# Mutations in a minibinder against FabZ

The target was 3-hydroxyacyl-[acyl-carrier-protein] dehydratase FabZ from Planctomycetota.

Target sequence: MRYRQLDKITELVPGSKLVATRTLRADEDYLLDHFPRFPVMPGVMMLEALHQAAIWMIRTGDRFESPLIVLHEAKSVKFGDFLTPGETLQITAELIKTDGSLITVKATAAKGDRTTVSARLVMKKQSTGDDARLGTDAYIRERIKKQFTELFGDQFSLDEASTTA

Starting binder sequence: SEEKIKELAEELAEKEKKILAKYPPELSPEVFTVENAEMIVRKYYEFAEKNGLDPVEFAKQFV

The predicted pose of the binder on its target:
């Protein structure tokens, strides 16, 4: 995953709650290009961290069956603080409701007791459509499971990520 | 001033859109509004004032 925003999953209730950590490194590409004297995490990258947490929470809830999980709408986006290199966010994604293929997630990132960003993310589960006959969905599902194992397999196995709810 | 904060927020929002375009996450640019950028600029001012820095010069670094 390019621009991975979740370092570790520290708590997982499949489909219901995911807690992860993210430590900002000084050597990240967008910091070197854009903030040379006082580096801070861009607001859009903090939003991407919430977005990735919501995606992985939803993926565990349906046992990695949905090949695509896309952002339908971002509501109530609020920024409360910034993050500098060496600091760590705790990122929490929690299920609010399910309406068919639409999943509403409350997501927050905090630096200690201070919230840096929060949002309500309406996510949509999708197939690839015409590519389903060509096995594209199945290929993507296998790649998603491999990605989970590579990124978070030392914290949670695929079995734990699908059965501990 | 309030007018300067709003000006810096507009500039920051445009910079954030360029970051998304160059470092493509799955987010769309419209999820990051000028109002959200203003929240961030106010945090830069707060930090600058607490640390004895000029707020405008400090916040300009990020636009």
């Amino acid at each position: 995953m390019r621009y991975r925003q979740l370092d570790k999953i520290t708590e997982l209730v499949p489909g219901s709650k995911l807690v992860a950590t993210r430590t900002l490194r000084a050597d990240e590409d967008y910091l070197l290009d854009h903030f040379p004297r006082f580096p801070v995490m861009p607001g859009v990258m903090m939003l991407e961290a919430l977005h990735q947490a919501a995606i992985w929470m939803i993926r565990t809830g349906d046992r990695f069956e949905s090949p695509l999980i896309v952002l339908h709408e971002a509501k109530s986006v609020k920024f409360g603080d910034f993050l500098t290199p060496g600091e760590t966010l705790q990122i929490t994604a929690e299920l609010i409701k399910t309406d068919g293929s639409l999943i509403t997630v409350k997501a927050t990132a905090a630096k200690g007791d201070r919230t840096t960003v929060s949002a309500r993310l309406v996510m949509k589960k999708q197939s690839t459509g015409d590519d389903a006959r060509l096995g594209t969905d199945a290929y993507i599902r296998e790649r998603i499971k491999k990605q989970f194992t590579e990124l978070f397999g030392d914290q949670f196995s695929l079995d734990e990520a699908s059965t501990t709810a | 001033s309030e007018e300067k904060i709003k000006e810096l927020a507009e500039e920051l929002a445009e910079k954030e859109k360029k970051i998304l375009a160059k470092y493509p996450p799955e987010l769309s640019p419209e999820v990051f509004t000028v109002e959200n950028a203003e929240m961030i600029v106010r945090k830069y001012y707060e930090f600058a004032e607490k640390n004895g820095l000029d707020p405008v010069e400090f916040a300009k670094q990020f636009v």

All structures and effects on binding were computed, not measured.

## Tyrosine 23 to tryptophan

In the binder's first helix, Tyr23 lay against the target's Tyr3, Asp29, Tyr30, His34 and Met45 and hydrogen-bonded to its Asp33. Judged against the running best, then the starting design, tryptophan made little difference to predicted binding and was not kept. It still touched Asp33 but lost the hydrogen bond and the Met45 contact. Its broader ring may have made up for these losses.

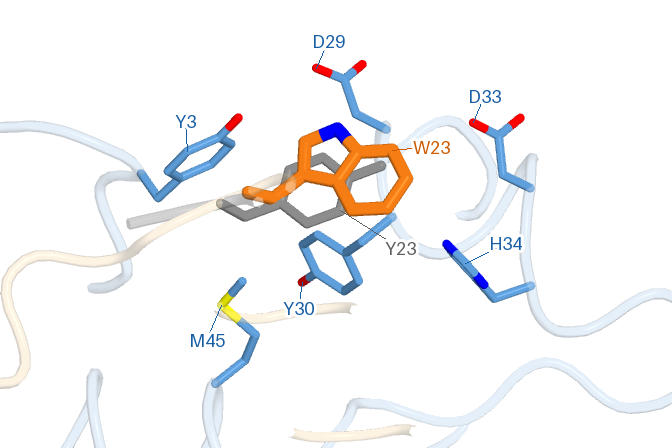
Binder tyrosine 23 to tryptophan near target Tyr3, Asp29, Tyr30, Asp33, His34 and Met45, with the old side chain gray, the new one orange and target residues blue. In every panel, a dashed line is a polar contact in that particular model; some don't hold up in repeat predictions, and the text doesn't count them.

## Isoleucine 19 to lysine

Ile19, a turn earlier in that helix, nestled among the target's His34, Phe35, Pro42 and Val44. In our computational screen, lysine was predicted to weaken binding sharply, and it was dropped. The variant could not be placed reliably on the target. Burying a charge in this largely nonpolar patch was probably costly.

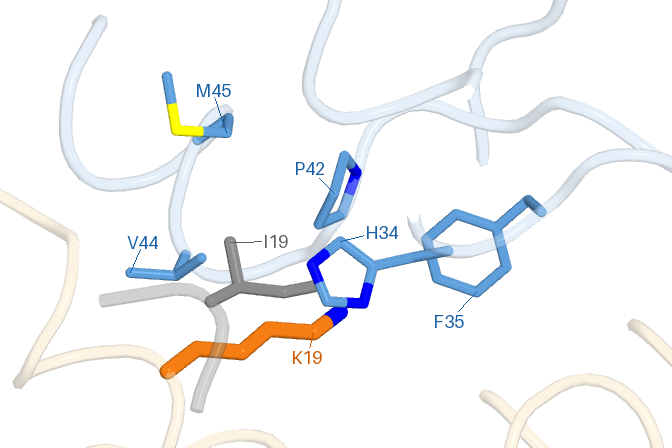
Binder isoleucine 19 to lysine, with target His34, Phe35, Pro42, Val44 and Met45.

## Asparagine 36 to proline

Asn36, in the binder's second helix, touched the target's Val77 and Phe79. With proline there, the modelled complex weakened greatly, so asparagine stayed. No dependable bound arrangement emerged. Proline lacks a backbone amide hydrogen and restricts the chain, so it may have distorted the helix where it met this target loop.

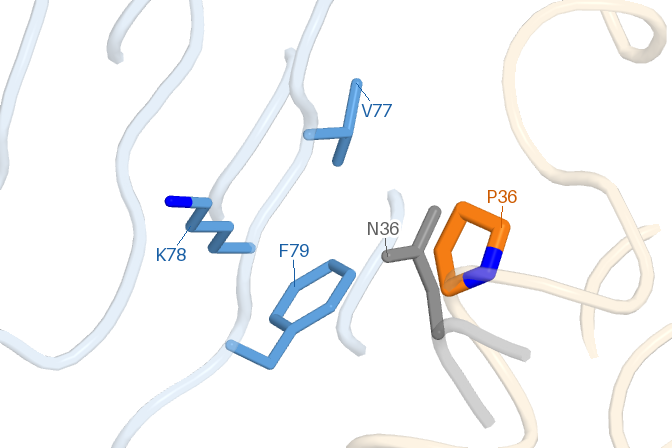
Binder asparagine 36 to proline, with target Val77, Lys78 and Phe79.

## Phenylalanine 32 to leucine

From the loop between the binder's first two helices, Phe32 reached the target's Gly43, Val44, Leu47 and Phe79. According to the prediction, the leucine variant bound worse than the running best, and it was set aside. Its position on the target was uncertain. Leucine is also hydrophobic, but was perhaps too small to span these residues as the flat ring had.

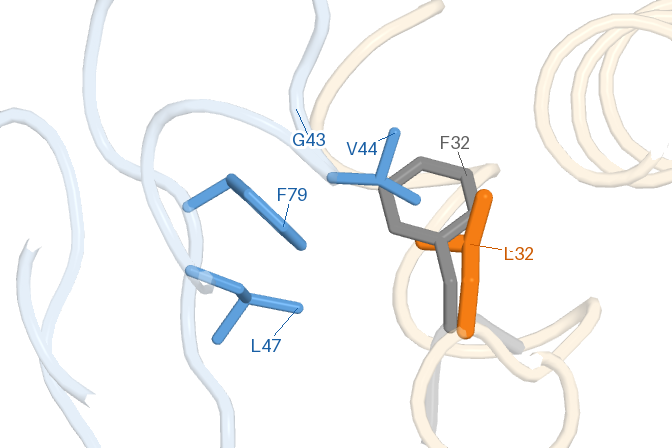
Binder phenylalanine 32 to leucine, with target Gly43, Val44, Leu47 and Phe79.

## Glutamate 16 to tryptophan

Glu16, in the binder's first helix, rested on the target's Pro42 and Val44 and hydrogen-bonded to the backbone of Gly43 and Val44. Judged against the running best, tryptophan diminished predicted binding and was not adopted. The model gave no trustworthy placement. Gly43 and Val44 begin a target helix, where exposed backbone amides suit a carboxylate, and tryptophan presumably could not take over that role.

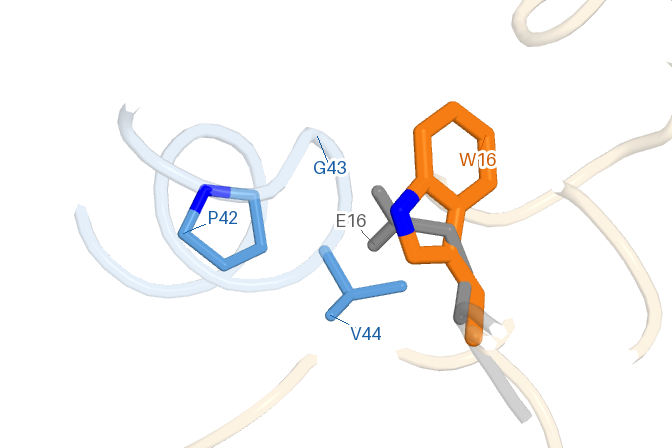
Binder glutamate 16 to tryptophan, with the variant overlaid on the earlier design's pose beside target Pro42, Gly43 and Val44.

## Glutamate 16 to asparagine

The next mutation put a neutral polar side chain in place of Glu16, the binder's link to the backbone of target Gly43 and Val44. Asparagine was predicted to weaken binding, and glutamate stayed. The bound geometry was again unresolved. Asparagine can accept hydrogen bonds, but it probably lacked the reach or the negative charge that this site favored.

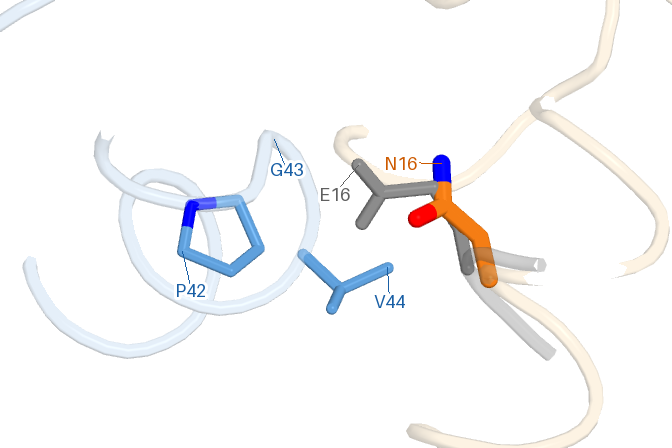
Binder glutamate 16 to asparagine, with the variant overlaid on the earlier design's pose beside target Pro42, Gly43 and Val44.

## Glutamate 16 to phenylalanine

Binder Glu16 also made nonpolar contact with the target's Pro42 and Val44, and this variant gave it a wholly nonpolar side chain. Owing to the phenylalanine, the predicted complex weakened severely, and the mutation was discarded. No convincing pose was found. As with tryptophan, a ring apparently could not substitute for hydrogen bonding to the target's backbone.

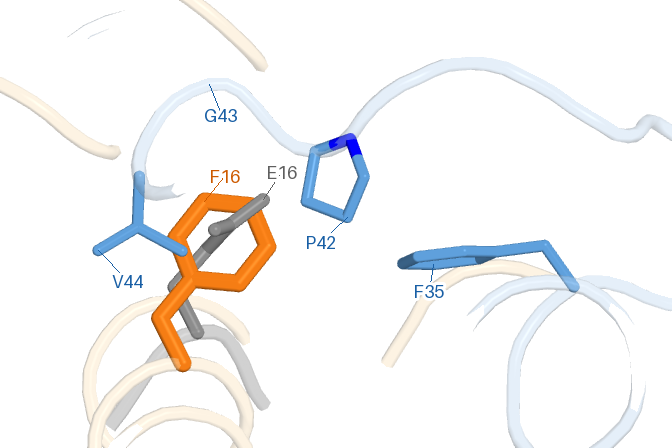
Binder glutamate 16 to phenylalanine, with target Phe35, Pro42, Gly43 and Val44.

## Methionine 39 to leucine

Met39, in the binder's second helix, lay along the target's Lys78 and Phe79. According to the prediction, the leucine variant bound far worse than the running best, so methionine remained. The model could not settle on a docking position, leaving no contacts to explain so large an effect. The shorter, branched leucine may have followed the target loop less well.

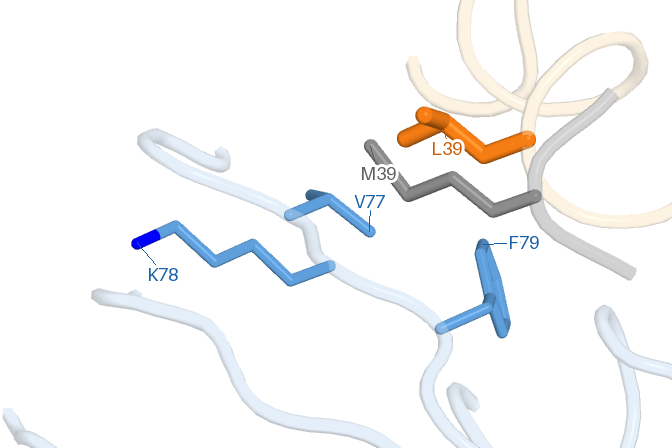
Binder methionine 39 to leucine, with target Val77, Lys78 and Phe79.

## Tyrosine 44 to leucine

Further along the binder's second helix, Tyr44 leaned on the target's Val40 and Phe82. Judged against the running best, leucine greatly diminished predicted binding and was rejected. How this variant would sit on the target was unclear. The aromatic ring had likely bridged these separate loop residues in a way that leucine could not.

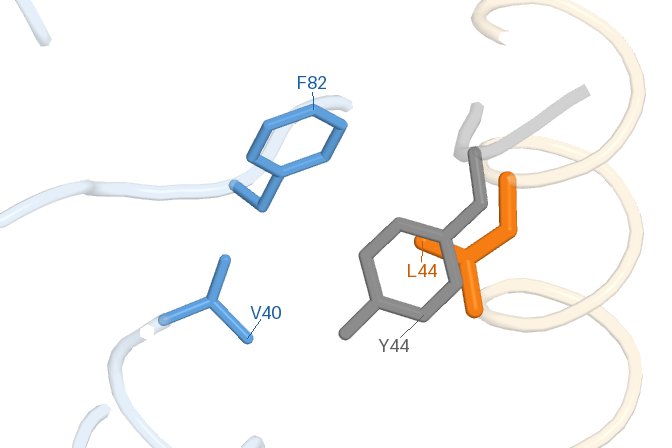
Binder tyrosine 44 to leucine, with target Val40 and Phe82.

## Phenylalanine 62 to methionine

Phe62, in the binder's third helix, met the target's Phe35, Phe38 and Val40. In our screen, methionine was predicted to strengthen binding, and this variant became the running best.

Met62 kept the same partners. Elsewhere, binder Lys15 moved its hydrogen bond from the backbone of target His34 to that of Asp33, binder Glu16 gained one to His34, and binder Pro25 reached target Met45. The binder's Ile19 and Tyr23 lost touch with target Val44 and His34, respectively. A flexible hydrophobic side chain may have let the whole binder settle more comfortably.

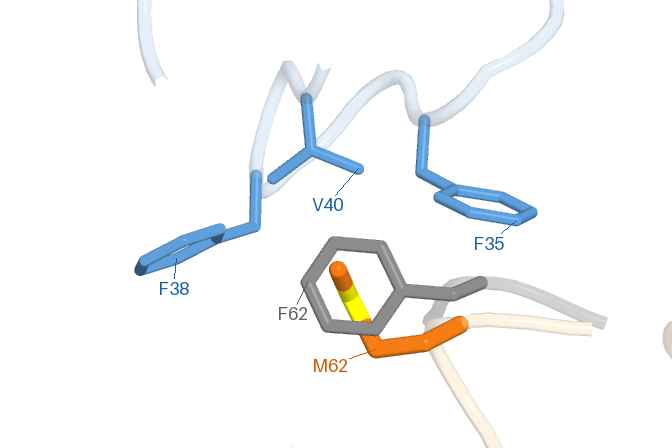
Binder phenylalanine 62 to methionine, with target Phe35, Phe38 and Val40.

## Leucine 20 to glycine

Leu20, in the binder's first helix, touched only the target's Val44. With glycine there, the modelled complex strengthened, and the mutation was carried forward alongside Met62.

Gly20 made no consistent contact with the target. However, binder Leu12 now reached target Phe35, and the backbone of binder Glu26 hydrogen-bonded to target Glu48, although this brought their negative charges close. Removing the side chain possibly gave neighboring residues room to approach.

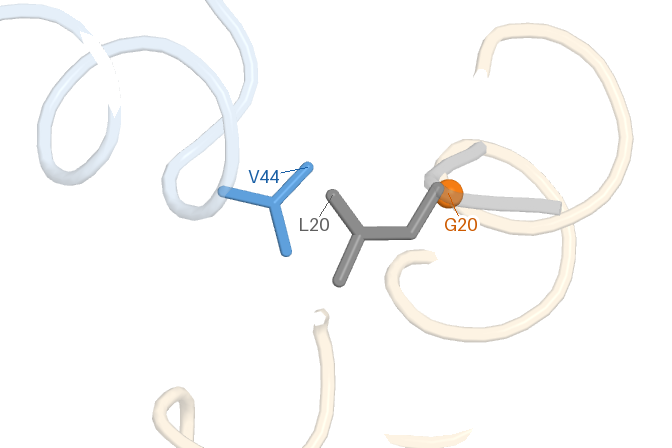
Binder leucine 20 to glycine, with target Val44.

## Proline 24 to alanine

Pro24, in the loop just after the binder's first helix, only grazed the target's Tyr3. According to the prediction, the alanine variant bound better than the running best, which it replaced, retaining Gly20 and Met62.

Ala24 sat against target Glu48. Binder Ile19 regained target Val44 and added Met45, while binder Lys15 moved from target Phe35 to His34. Binder Leu12 also left Phe35, and binder Glu16 lost its hydrogen bond to His34. Freeing the backbone from the proline ring may have let the loop and helix fit the target more closely.

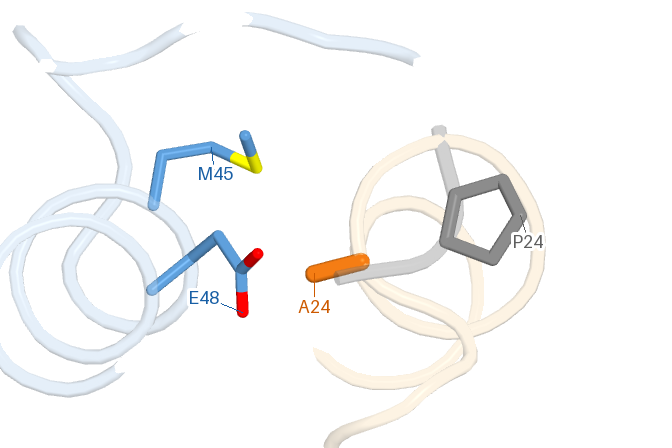
Binder proline 24 to alanine, with the old binder overlaid on the new pose beside target Met45 and Glu48.

## Glutamate 16 to lysine

In the running best, binder Glu16 lay against the target's Pro42 and Gly43 and still hydrogen-bonded to the backbone of Gly43 and Val44. Judged against that design, lysine drastically diminished predicted binding and was not kept.

Lys16 touched only Val44 and made no hydrogen bonds to the target. Binder Val31 gained target Leu47, but the binder's Lys15, Ile19 and Phe32 lost target His34, Pro42 and Gly43, respectively. Like the other replacements here, lysine lacked the carboxylate that seemed to anchor the binder at the start of the target helix.

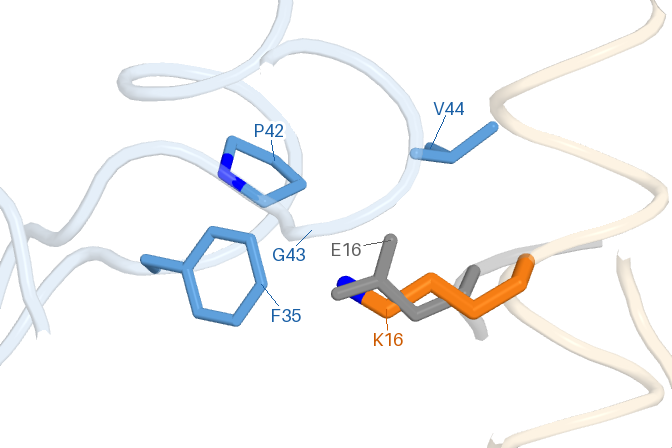
Binder glutamate 16 to lysine, with target Phe35, Pro42, Gly43 and Val44.

## Lysine 22 to isoleucine

Lys22, late in the binder's first helix, formed a salt bridge with the target's Asp33. Isoleucine was predicted to leave binding roughly unchanged, so lysine stayed.

Ile22 merely brushed target Tyr3, and binder Tyr23 also lost its hydrogen bond to Asp33. Meanwhile, binder Lys15 and Phe47 picked up target Phe35 and Phe38, respectively, and binder Lys43 hydrogen-bonded to the backbone of target Gly80. Either these gains offset the losses or the polar links to Asp33 contributed little.

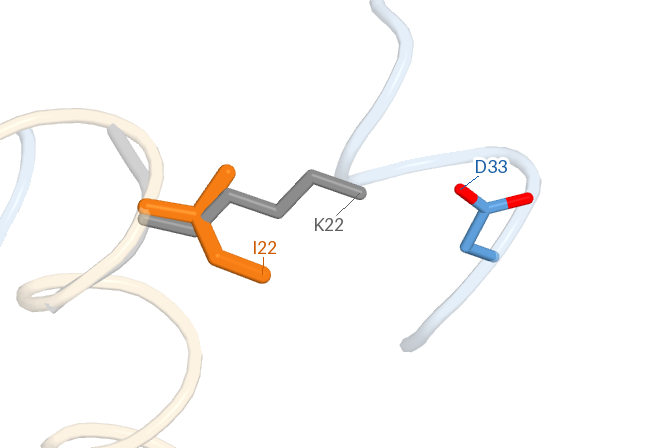
Binder lysine 22 to isoleucine, with target Asp33.

## Leucine 27 to valine

Leu27, in the binder's loop after the first helix, rested on a target helix at Leu47, Glu48 and His51. Owing to the valine, the predicted complex weakened, and leucine was retained. Val27 touched the same residues, and binder Ala24 and Glu26 even gained target Met45 and His51, respectively, so the contacts did not explain the result. The shorter side chain may have filled the space less snugly.

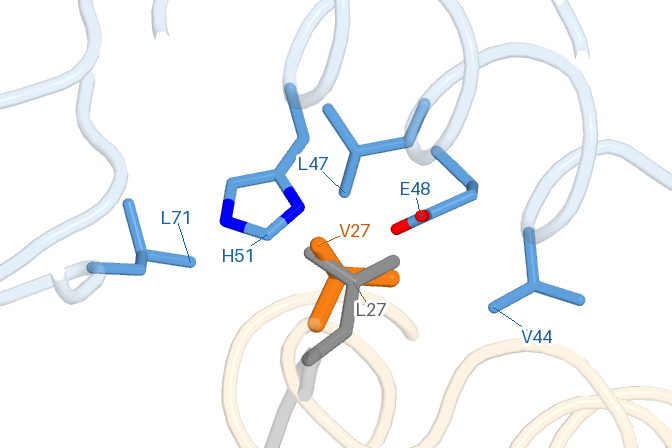
Binder leucine 27 to valine, with target Val44, Leu47, Glu48, His51 and Leu71.

## Isoleucine 40 to leucine

Ile40, in the binder's second helix, sat against the target's Phe79. According to the prediction, the leucine variant bound about as well as the running best, and it was not carried forward. Leu40 kept the Phe79 contact, suggesting that branching mattered little for an aliphatic side chain of this size.

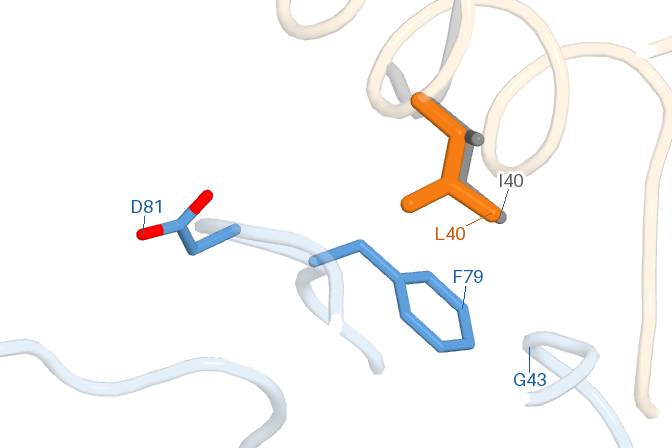
Binder isoleucine 40 to leucine, with target Gly43, Phe79 and Asp81.

## Isoleucine 40 to tyrosine

This variant placed a ring with a hydroxyl at binder Ile40, opposite the target's Phe79. Judged against the running best, tyrosine greatly diminished predicted binding, and isoleucine stayed.

Tyr40 kept Phe79, reached target Gly43 and hydrogen-bonded to the backbone of target Met41. Binder Phe47 gained target Phe38, while binder Phe32 lost target Val44. The added contacts did not account for the drop. Since leucine was tolerated, the larger ring may have crowded the interface and displaced Phe32.

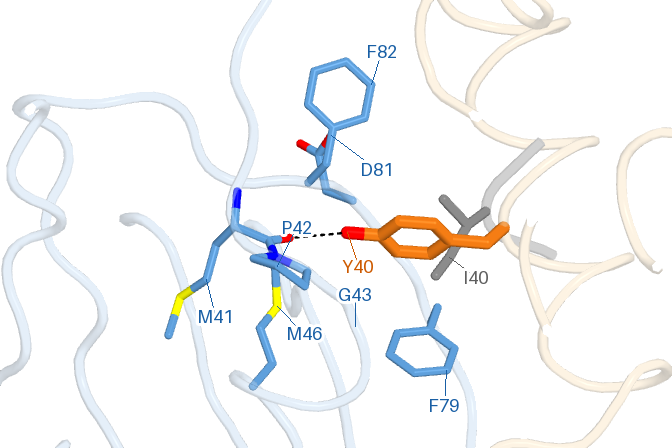
Binder isoleucine 40 to tyrosine, with target Met41, Pro42, Gly43, Phe79 and Phe82.

## The final design

The best design overall combined phenylalanine 62 to methionine, leucine 20 to glycine and proline 24 to alanine. It was predicted to bind far better than the starting design, with a confidently modelled interface.

Final binder sequence: SEEKIKELAEELAEKEKKIGAKYAPELSPEVFTVENAEMIVRKYYEFAEKNGLDPVEFAKQMV

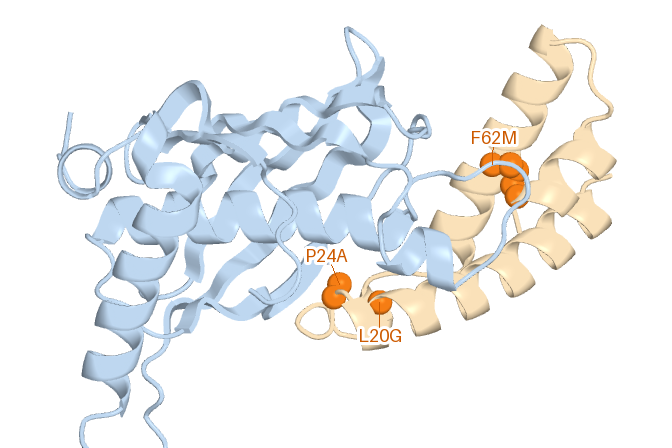
The whole final complex, with the target pale blue, the binder pale orange and the side chains that differ from the start shown as orange spheres.

## What the predictions favored for this target

The predictions favored glutamate at binder position 16, hydrogen-bonded to the backbone of target Gly43 and Val44. The aromatic, neutral polar and positive replacements tried there all fared worse. Around this anchor, the models preferred hydrophobic Ile19 by the target's His34, Pro42 and Val44, full-length Leu27 against its Leu47, Glu48 and His51, and aromatic Phe32 between its Val44 and Phe79.

Along the target loop from Val77 to Phe82, the favored binder residues were Asn36, unbranched Met39, isoleucine or leucine at 40, and aromatic Tyr44. The predicted gains came from smaller or more flexible binder residues: Gly20, Ala24 by target Glu48, and Met62 by target Phe38 and Val40. Binder positions 22 and 23 tolerated the loss of their polar links to target Asp33.

The predictions argued against lysine at binder position 19, proline at 36, tyrosine at 40, valine at 27, and leucine at 32, 39 or 44.